Trp121 is the landmark of this site: a broad aromatic side chain on a helix of the target, SsgA, a protein involved in sporulation in Streptomyces. Near it on the target lie greasy leucines (Leu125, Leu128, Leu129) and several acids (Asp32, Glu50, Glu66, Asp124). A binder here has to satisfy both oily and negatively charged surfaces.

The binder is a nanobody, which meets its target mainly through three loops, CDR1, CDR2 and CDR3. Its residues are numbered sequentially along the chain, not by an antibody scheme. All structures and binding effects described here are computed predictions; none has been measured in a laboratory.

Target, SsgA: MHALTTPITMRLITGERHTRDLDVAWSYRPDDPCVISLDFRGSGSDAVWELSRDLLAAGVRTPAGEGDVHVSPFDGTRTLIALGGVEGVALLAVRTEELDRFLAATDELVPAGSEHSRIDWDHDLARLLAG

Starting nanobody: QVQLQESGGGLVQAGGSLRLSCAASGRTDSIRIVGWFRQAPGKEREFVAAVQWFGDTTYYADSVKGRFTISRDNAKNTVFLQMNSLKPEDTAVYYCAGVARRYYGPRGGTDVYWGKGTQVTVSS

Folding the sequences together gives this model.
Amino acid sequence: MHALTTPITMRLITGERHTRDLDVAWSYRPDDPCVISLDFRGSGSDAVWELSRDLLAAGVRTPAGEGDVHVSPFDGTRTLIALGGVEGVALLAVRTEELDRFLAATDELVPAGSEHSRIDWDHDLARLLAG
Amino acid sequence: QVQLQESGGGLVQAGGSLRLSCAASGRTDSIRIVGWFRQAPGKEREFVAAVQWFGDTTYYADSVKGRFTISRDNAKNTVFLQMNSLKPEDTAVYYCAGVARRYYGPRGGTDVYWGKGTQVTVSS
């Protein structure tokens, strides 16, 4: 009820002329408002990645990176997302129009700049007390 | 990842005041909540106070309400604990702890980070 989930095809770039299309579930939860999840499990991977919404939005317009994640314009119609891991870097292209549509849908649920009013304080406090 | 460093501990007489600082560095944009704990010799670590990193909500243990104030200066990435009307039973090592959001790998979550602690001793 609170989650937005949509399938988006992403193109994994595996070599100079080698690509593979992946069906990736993109999701957003208003009670975790800074984060977008990319679920690769439907494409034969066990990975679920969680990325900053702000980083994705910035990377659509101009190269942006934080830690193991980099996002940049690719070719006028696609956005490139680089995900670093222990086995190397996964390089994924996504149509910018689809990324923008998803980001706009998340902004309708929780406008940019208002994210922290939605954070589940009880979960964060409980985590602190348990630790 | 996040690093937390406490400062400001020391020796103070009962009835006195002391201000502790917890400076955060690293991925401070991922921090959600920062708090203080304390542990006296031979006792379990106990919660003292916490504040939202990007909000105004604070929480205090009953034993310190009205005497301690937690505050935050995000320009300096620092959380403060103002301790007034100190009692000998406030003697402990005080630890800063924070919860931060994890953005990489199999399903995210949160991690807890701890400082090394600072000694507060309240004498009669």
């Amino acid at each position: 009820m609170h989650a937005l989930t949509t399938p988006i095809t992403m193109r994994l770039i595996t070599g100079e002329r080698h690509t593979r299309d992946l069906d990736v579930a993109w999701s957003y939860r208003p009670d975790d408002p800074c984060v977008i999840s990319l679920d690769f499990r439907g494409s034969g991977s066990d990975a679920v990645w969680e990325l900053s919404r702000d980083l994705l939005a910035a990377g659509v317009r101009t190269p942006a990176g934080e830690g193991d994640v980099h996002v940049s314009p690719f070719d006028g119609t696609r956005t490139l997302i680089a995900l670093g891991g222990v086995e190397g870097v996964a390089l994924l292209a996504v149509r910018t129009e689809e990324l923008d549509r998803f980001l706009a849908a998340t902004d309708e649920l929780v406008p940019a700049g208002s994210e922290h009013s939605r954070i589940d304080w009880d979960h964060d406090l409980a985590r602190l007390l348990a630790g | 990842q996040v690093q937390l460093q406490e400062s400001g501990g020391g020796l103070v007489q009962a009835g006195g005041s002391l201000r502790l600082s917890c400076a955060a560095s690293g991925r401070t944009d991922s921090i959600r909540i920062v708090g203080w704990f304390r542990q006296a010799p031979g006792k379990e670590r106990e919660f003292v106070a916490a504040v939202q990193w990007f909000g105004d909500t604070t929480y205090y243990a009953d034993s310190v309400k009205g005497r301690f104030t937690i505050s935050r200066d995000n320009a300096k990435n620092t959380v403060f604990l103002q301790m007034n009307s100190l009692k000998p039973e406030d003697t402990a090592v005080y630890y800063c702890a924070g919860v931060a959001r994890r953005y990489y790998g199999p399903r995210g979550g949160t991690d807890v980070y701890w400082g090394k602690g600072t000694q507060v001793t309240v004498s009669s």

In the starting model, the binder's Ile33, Gln52 and Thr57 contact Trp121, while its Arg32 forms salt bridges with the target's Asp32 and Asp124.

### Variant 1: positions 29, 104 and 112

Three mutations enter together: phenylalanine in place of Asp29 in CDR1, and glycine in place of Tyr104 and threonine in place of Val112, both in CDR3. Does the exchange of an acid for an aromatic ring, alongside two smaller CDR3 side chains, help?

Result: Predicted binding is stronger, and all three mutations are carried forward. Asp29 sat close to the target's Glu66, a like charge, so its removal probably relieves repulsion. Phe29 makes no lasting contact of its own yet. Tyr104 gives up its packing on Trp49, but Gly104 gains backbone hydrogen bonds with Glu50 and Asp68. Thr112 keeps only slight contact with Arg127 and Leu128. The three effects cannot be separated.

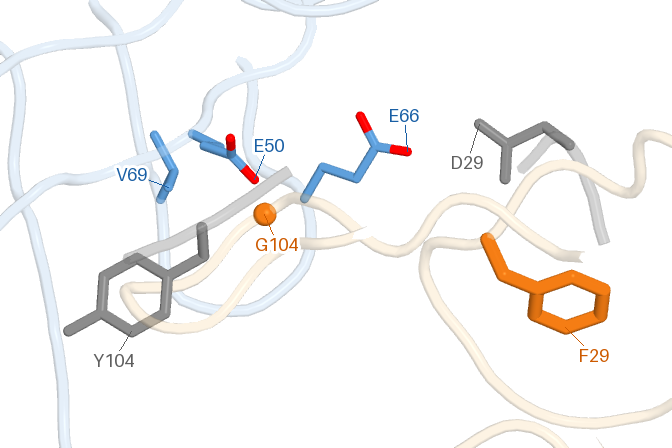
Close-up of glycine in place of Tyr104 and phenylalanine in place of Asp29, with the old side chains gray, the new ones orange and the target's Glu50, Glu66 and Val69 blue; the old binder is laid onto the new pose. Only one of the repeated predictions is pictured each time, with dashes for its possible hydrogen bonds; only those that persist from model to model count as bonds in the text.

### Variant 2: positions 28, 59 and 103

Now isoleucine replaces Thr28 in CDR1, phenylalanine replaces Tyr59 in CDR2, and aspartate replaces Tyr103 in CDR3. What happens when two positions become greasier and a third becomes acidic?

Result: The variant is predicted to bind worse, so the best design so far stands. Ile28 still packs on Glu66, and Phe59 still packs on Trp121 and Leu125. The clearest local loss is at 103: Tyr103 packed on Val35, Ser52 and Glu66 and hydrogen-bonded to Glu66, whereas Asp103 holds no lasting contact. An acid beside the target's Glu66 is a likely drawback, though the three mutations were not tested apart.

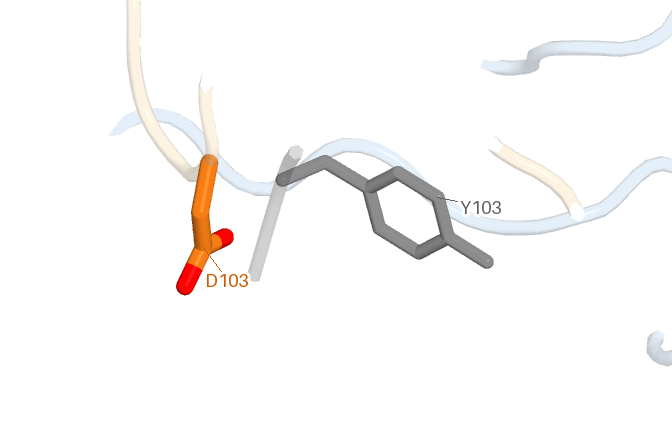
Close-up of aspartate in place of Tyr103, with the old binder laid onto the new pose and no target residue close enough to be drawn.

### Variant 3: positions 102, 104 and 105

In CDR3, lysine replaces Arg102, and leucines replace both Gly104 and Gly105. Can this stretch of loop carry larger side chains?

Result: Predicted binding is reduced, and the mutations are dropped. In the best design so far, Gly104 forms backbone hydrogen bonds with Glu50 and Asp68, and Gly105 forms one with Glu50. The variant yields no placement on the target that can be trusted, so its new contacts cannot be read. The added bulk of the leucines may disturb this close backbone pairing, but lysine changed at the same time.

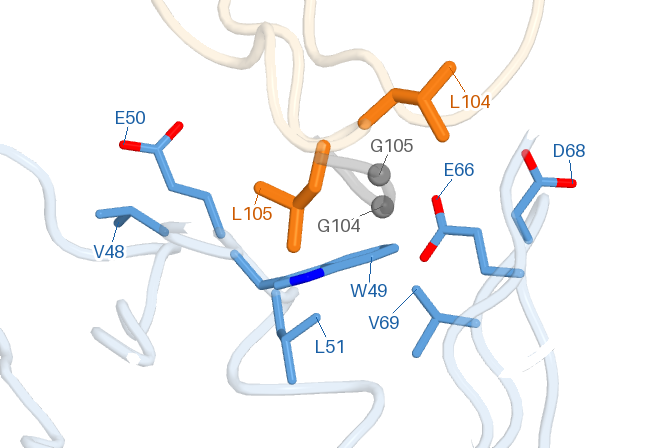
Close-up of leucines in place of Gly104 and Gly105, with the target's Val48, Trp49, Glu50, Leu51, Glu66, Asp68 and Val69.

### Variant 4: positions 101, 105 and 106

Tyrosine replaces Arg101, isoleucine replaces Gly105, and threonine replaces Pro106, all in CDR3. Can an aromatic ring stand in for a positive charge here?

Result: The variant comes out far behind in the prediction, and nothing is kept. Arg101 had formed salt bridges with Asp32 and Glu50, Gly105 a backbone hydrogen bond with Glu50, and Pro106 had packed on Trp49. The model no longer places the binder reliably. Tyrosine cannot replace arginine's full positive charge, which may contribute, but the changes at 105 and 106 share the blame.

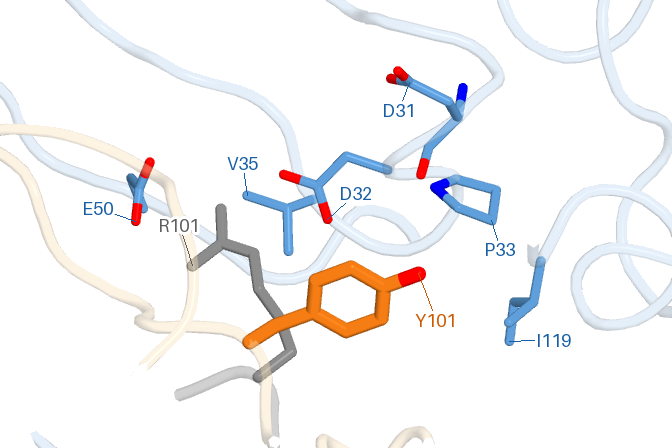
Close-up of tyrosine in place of Arg101, with the variant laid onto the earlier design's pose and the target's Asp31, Asp32, Pro33, Val35, Glu50 and Ile119 drawn.

### Variant 5: positions 101, 103 and 107

CDR3 changes again: glycine in place of Arg101, valine in place of Tyr103, and aspartate in place of Arg107. Two positive charges and an aromatic ring disappear. Can the interface afford that?

Result: Predicted binding is improved, and this variant becomes the best design so far. The salt bridges from Arg101 to Asp32 and Glu50 are gone, and Val103 packs only on Glu50. Position 107 has no lasting contact before or after. But the whole pose shifts, and Phe29 now packs on Val35, Glu50 and Leu51. That new aromatic contact may offset the losses; which mutation allows it remains unknown.

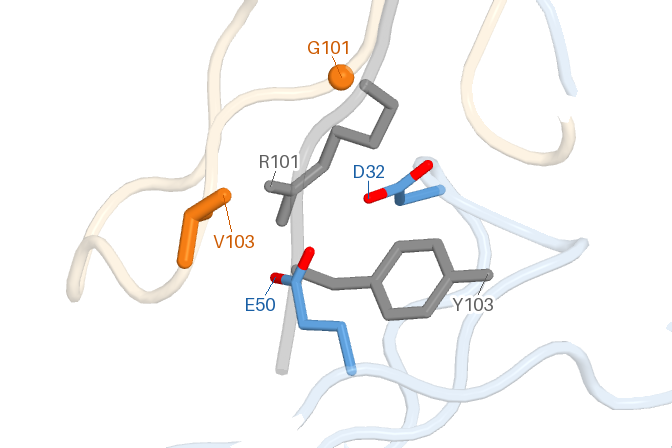
Close-up of valine in place of Tyr103 and glycine in place of Arg101, with the old binder laid onto the new pose and the target's Asp32 and Glu50 drawn.

### Variant 6: position 52

Aspartate replaces Gln52 in CDR2, a single mutation that trades a neutral polar side chain for a negative one. Does the charge matter?

Result: The mutation is predicted to destabilize the complex, and Gln52 stays. Both residues pack on Trp121, so that contact does not account for the loss. The pose moves: Val103 leaves Glu50, and Thr110 loses its hydrogen bonds to Arg127, while the backbone of Ala100 gains one there. The added negative charge may suit this acid-rich surface poorly.

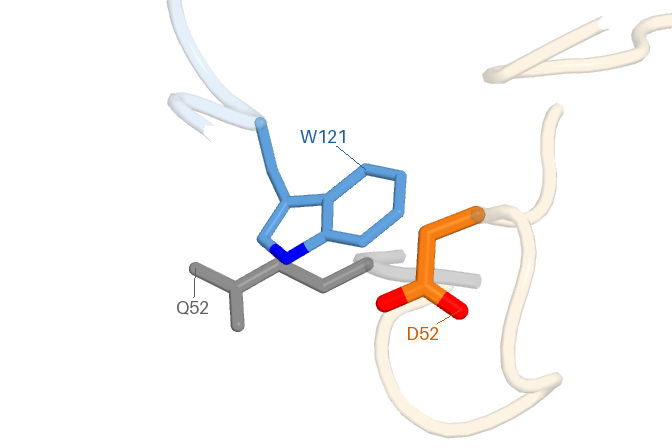
Close-up of aspartate in place of Gln52, with the target's Trp121.

### Variant 7: position 29

Leucine replaces Phe29 in CDR1. Both are hydrophobic, but only one is aromatic. Is greasiness enough?

Result: Predicted binding is much weaker, and Phe29 is retained. It packs on the target's Val35, Glu50, Leu51 and Ser52; with leucine, no dependable pose emerges. As this is the only change, the loss belongs to it. Leucine lacks the flat aromatic ring, which probably matters for covering this strand surface.

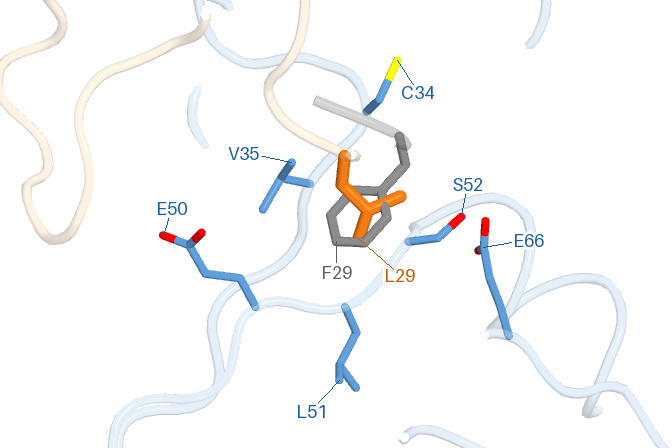
Close-up of leucine in place of Phe29, with the target's Cys34, Val35, Glu50, Leu51, Ser52 and Glu66.

### Variant 8: position 55

Aspartate replaces Gly55 in CDR2, adding both a side chain and a negative charge. Is there a place for them?

Result: The variant is predicted to bind far worse, so the glycine remains. Gly55 only grazes Trp121, yet the modelled complex loses its reliable placement once aspartate is there. Extra size, extra charge or both could be responsible; this single replacement cannot tell them apart.

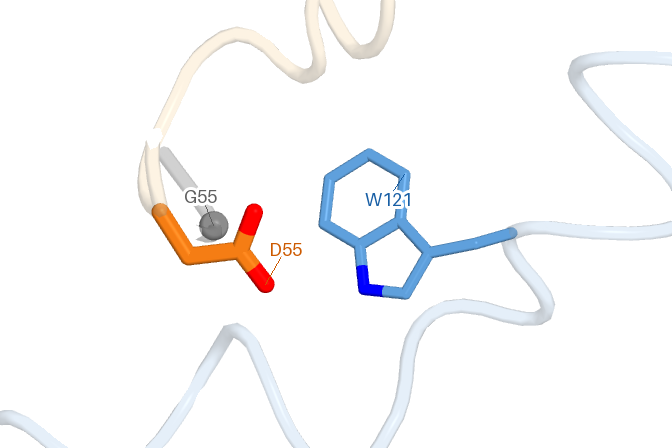
Close-up of aspartate in place of Gly55, with the target's Trp121.

### Variant 9: positions 54, 110 and 111

Arginine replaces Phe54 in CDR2, while isoleucine replaces Thr110 and tyrosine replaces Asp111 in CDR3. Could a positive charge at 54 pay for a lost ring?

Result: It comes out behind in the prediction, and the three mutations are set aside. The binder's Phe54 packs on Cys34, Glu115, His116, Ile119 and Trp121. Arg54 keeps only Cys34 and adds a salt bridge with the target's Asp54. Ile110 retains the backbone hydrogen bond to Arg127 but not the side-chain one, and position 111 changes little in contact. One salt bridge seems a poor exchange for so much packing, although the mutations came as a group.

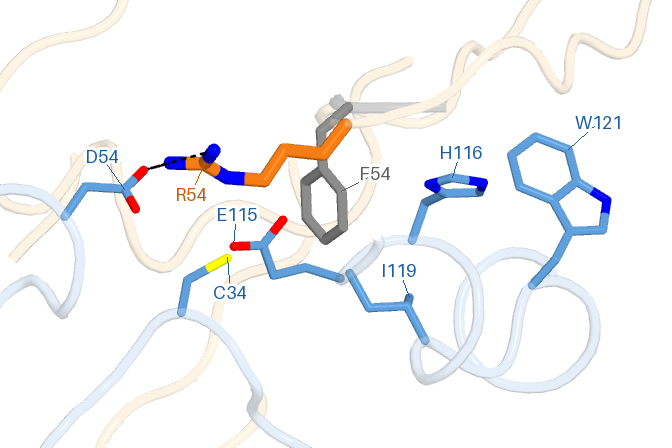
Close-up of arginine in place of Phe54, with the target's Cys34, Asp54, Glu115, His116, Ile119 and Trp121.

### Variant 10: position 54

Tryptophan replaces Phe54, so the side chain stays aromatic but grows. Is a larger ring system a better fit?

Result: Predicted binding is strongly reduced, and Phe54 holds its place. Trp54 still packs on His116 and Trp121 but loses Cys34, Glu115 and Ile119. Framework residue Phe37 also loses its contact with Leu129. The likely reason is size: the bulkier side chain does not settle where phenylalanine does.

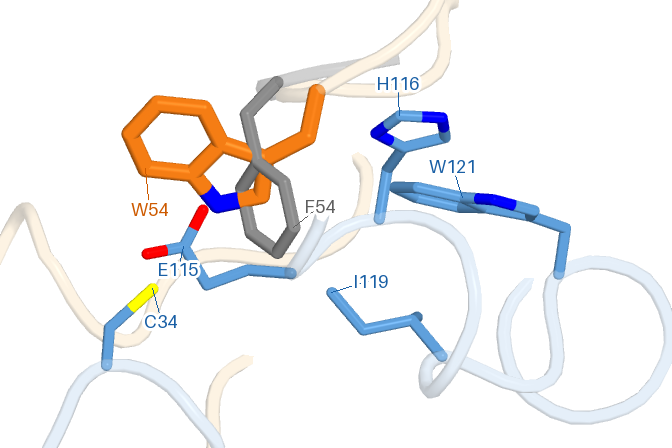
Close-up of tryptophan in place of Phe54, with the target's Cys34, Glu115, His116, Ile119 and Trp121.

### Variant 11: position 27

Histidine replaces Arg27 in CDR1. Does the complex depend on this arginine?

Result: Predicted binding is essentially unchanged, and the best design so far keeps Arg27. Arginine forms a salt bridge with Glu50; histidine packs on the same residue instead. The one contact appears to make up for the other.

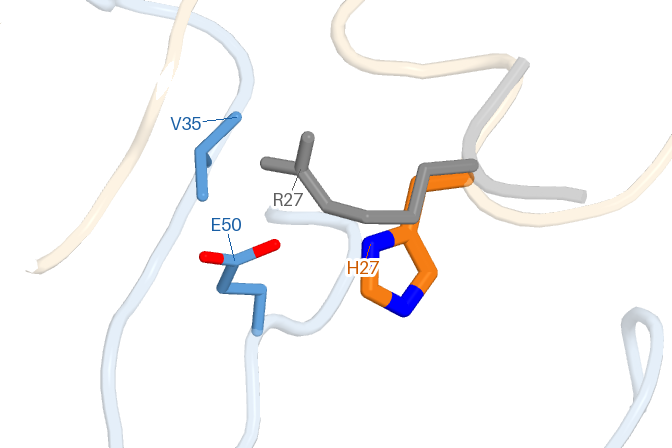
Close-up of histidine in place of Arg27, with the target's Val35 and Glu50.

### Variant 12: positions 27, 32 and 111

Histidine again replaces Arg27, now joined by threonine in place of Arg32 in CDR1 and glutamate in place of Asp111 in CDR3. What does this combination do?

Result: The trio is predicted to destabilize the complex severely, and none of it is adopted. Arg32 forms salt bridges with Asp32 and Asp124, hydrogen-bonds to the backbone of Asp31, and packs on Ile119 and Asp124. The variant has no trustworthy pose. Histidine at 27 was harmless alone, so suspicion falls on the loss of Arg32's charge, though glutamate at 111 is not excluded.

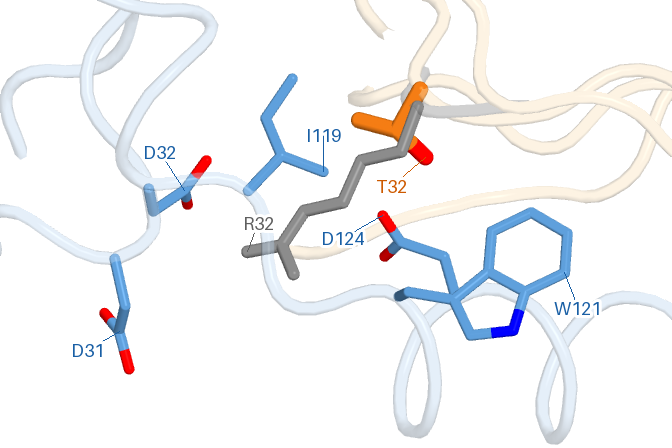
Close-up of threonine in place of Arg32, with the target's Asp31, Asp32, Ile119, Trp121 and Asp124.

### Variant 13: position 109

Asparagine replaces Gly109 in CDR3, adding a polar side chain. Does it find a partner?

Result: The prediction shows no meaningful difference, and Gly109 is kept. Neither residue has a lasting contact with the target, which fits the flat outcome.

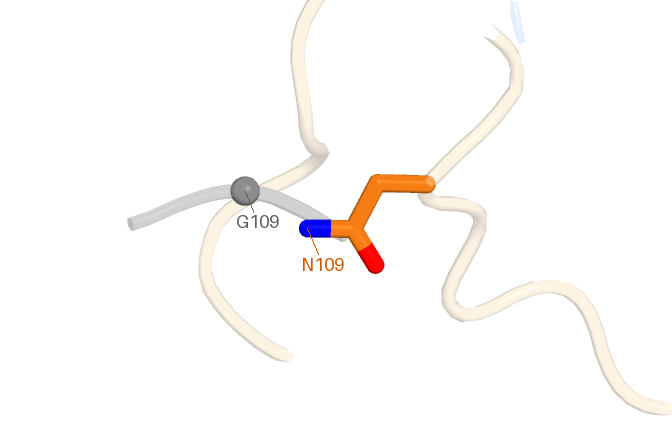
Close-up of asparagine in place of Gly109, with the old binder laid onto the new pose and no target residue close enough to be drawn.

### Variant 14: position 32

Leucine replaces Arg32, with no other mutation. Can hydrophobic bulk substitute for charge?

Result: Predicted binding is far weaker, and Arg32 stays. Its salt bridges with Asp32 and Asp124 and its hydrogen bond to the backbone of Asp31 have no equivalent in an uncharged, nonpolar leucine, and the model finds no secure placement. Here the loss can be assigned to position 32 itself.

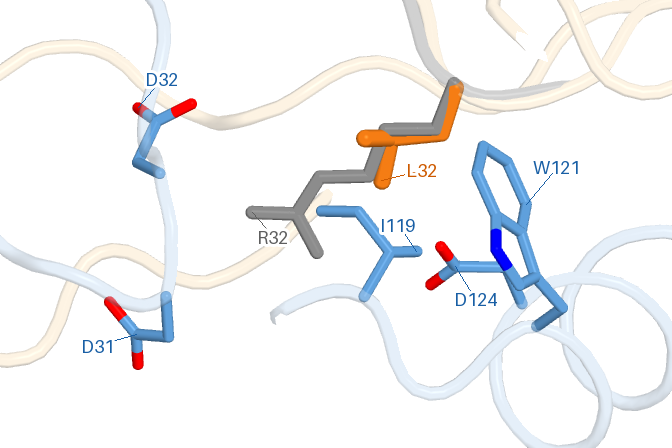
Close-up of leucine in place of Arg32, with the variant laid onto the earlier design's pose and the target's Asp31, Asp32, Ile119, Trp121 and Asp124 drawn.

### Variant 15: position 98

Valine replaces Gly98 at the start of CDR3. The target's helix nearby is rich in leucine, so does a small greasy side chain help?

Result: It is predicted to bind worse, and the glycine is retained. Both residues make only marginal contact with Leu128, so the contacts do not explain the drop.

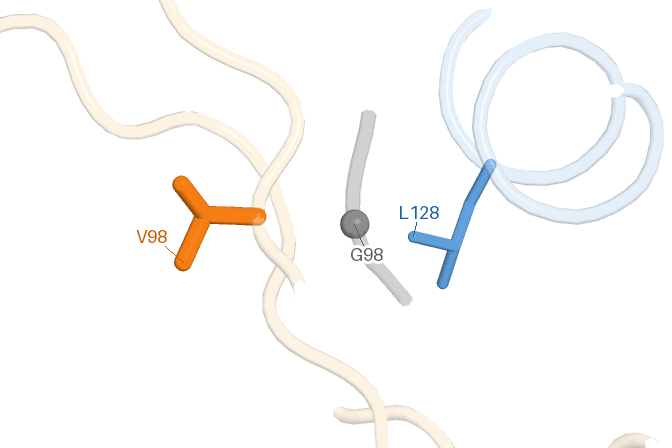
Close-up of valine in place of Gly98, with the target's Leu128.

### Variant 16: position 106

Aspartate replaces Pro106 in CDR3, exchanging a rigid residue for a charged one. Does it matter?

Result: The mutation comes out ahead in the prediction and is carried forward. Neither Pro106 nor Asp106 has a lasting target contact in this pose, so the contacts leave the gain unexplained.

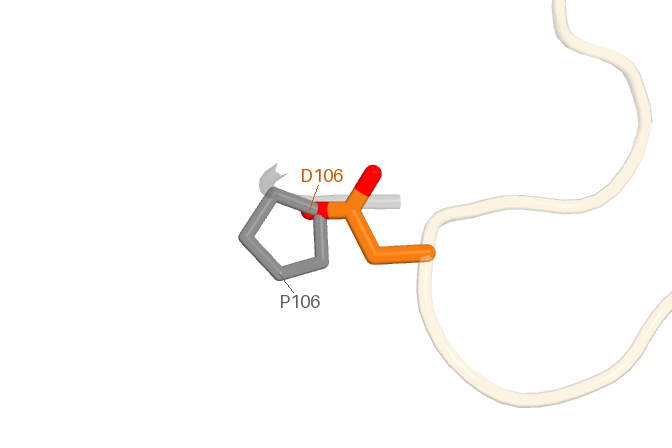
Close-up of aspartate in place of Pro106, with the old binder laid onto the new pose and no target residue close enough to be drawn.

### Variant 17: position 30

Histidine replaces Ser30 in CDR1, beside Phe29. What can a larger, polar ring add?

Result: Histidine is predicted to stabilize the complex, and it joins the best design so far. Ser30 scarcely reaches Val35. His30 packs on Val35 and Glu50 and hydrogen-bonds to Glu50. Its greater size and polar ring plausibly suit a spot where a hydrophobic residue and an acid lie close together.

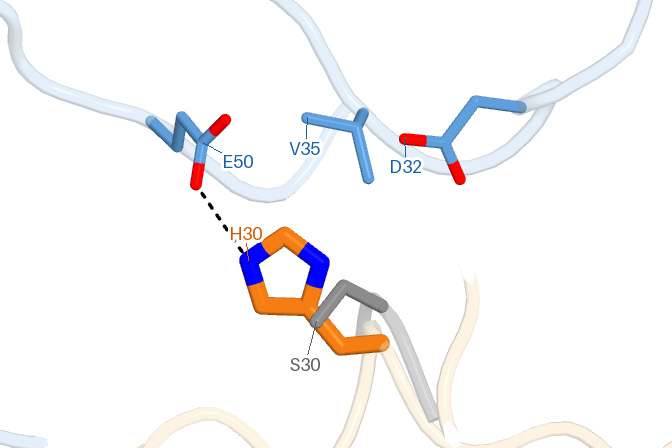
Close-up of histidine in place of Ser30, with the target's Asp32, Val35 and Glu50.

### Variant 18: position 101

Leucine replaces Gly101 in CDR3. Does this position welcome a side chain again?

Result: Predicted binding falls sharply, and Gly101 remains. The glycine has no lasting target contact, yet leucine leaves the model without a reliable pose. Added bulk may be hard to accommodate in the present loop arrangement, but the contacts do not show why.

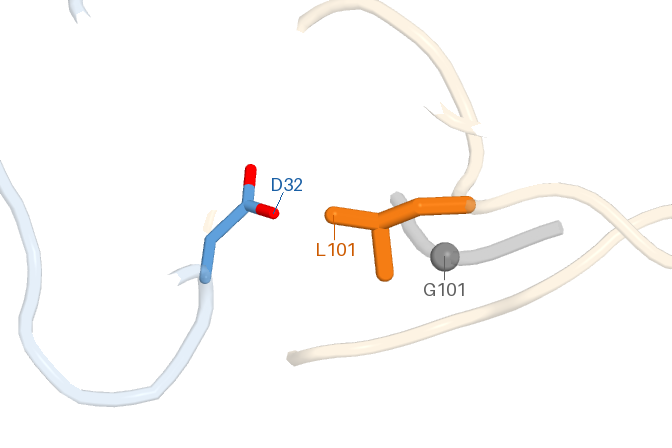
Close-up of leucine in place of Gly101, with the target's Asp32.

### What this target wants from a binder

The overall best design is the one reached with histidine at position 30, and its predicted binding is far stronger than the starting nanobody's.

Final nanobody: QVQLQESGGGLVQAGGSLRLSCAASGRTFHIRIVGWFRQAPGKEREFVAAVQWFGDTTYYADSVKGRFTISRDNAKNTVFLQMNSLKPEDTAVYYCAGVAGRVGGDDGGTDTYWGKGTQVTVSS

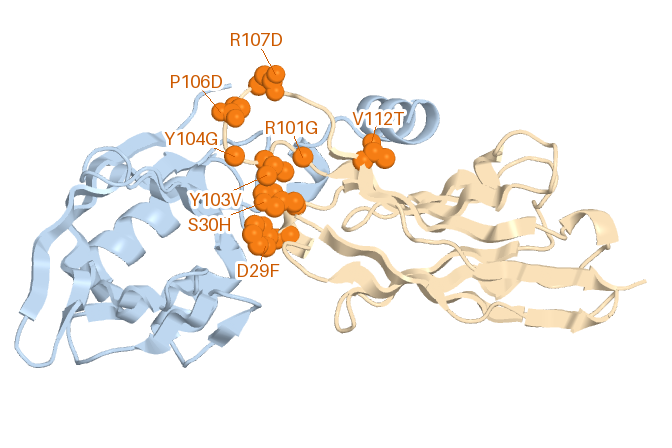
The whole final complex, with the target pale blue, the binder pale orange, and the side chains that differ from the start shown as orange spheres.

The predictions favor a CDR1 that does two jobs. Phe29 covers Val35, Glu50, Leu51 and Ser52 and should stay aromatic, since leucine fails there. Next to it, His30 adds packing and a hydrogen bond at Glu50. Arg32 answers the acids Asp32 and Asp124; leucine alone is strongly unfavorable, and threonine fared badly in a group. Arg27, by contrast, can become histidine at no predicted cost.

In CDR2, position 54 calls for phenylalanine, which fits among Cys34, Glu115, His116, Ile119 and Trp121. Tryptophan does poorly, and arginine did so in company. Aspartate is best avoided at 52 and 55, near Trp121. Ile33, Phe37 and Phe47 supply further hydrophobic contact with the target's helices, but no variant tests them.

CDR3 lessons are less certain. Glycine is preferred over valine at 98 and over leucine at 101, at least in the final loop arrangement. Leucines at 104 and 105 look risky, though they were tried only together with another change. Aspartate at 106 helps for reasons the contacts do not reveal, so negative charge is not harmful everywhere. Position 109 seems indifferent.

The broad pattern is an aromatic residue where the strands offer a surface, a positive charge where acids cluster, and restraint with bulk or negative charge near Trp121.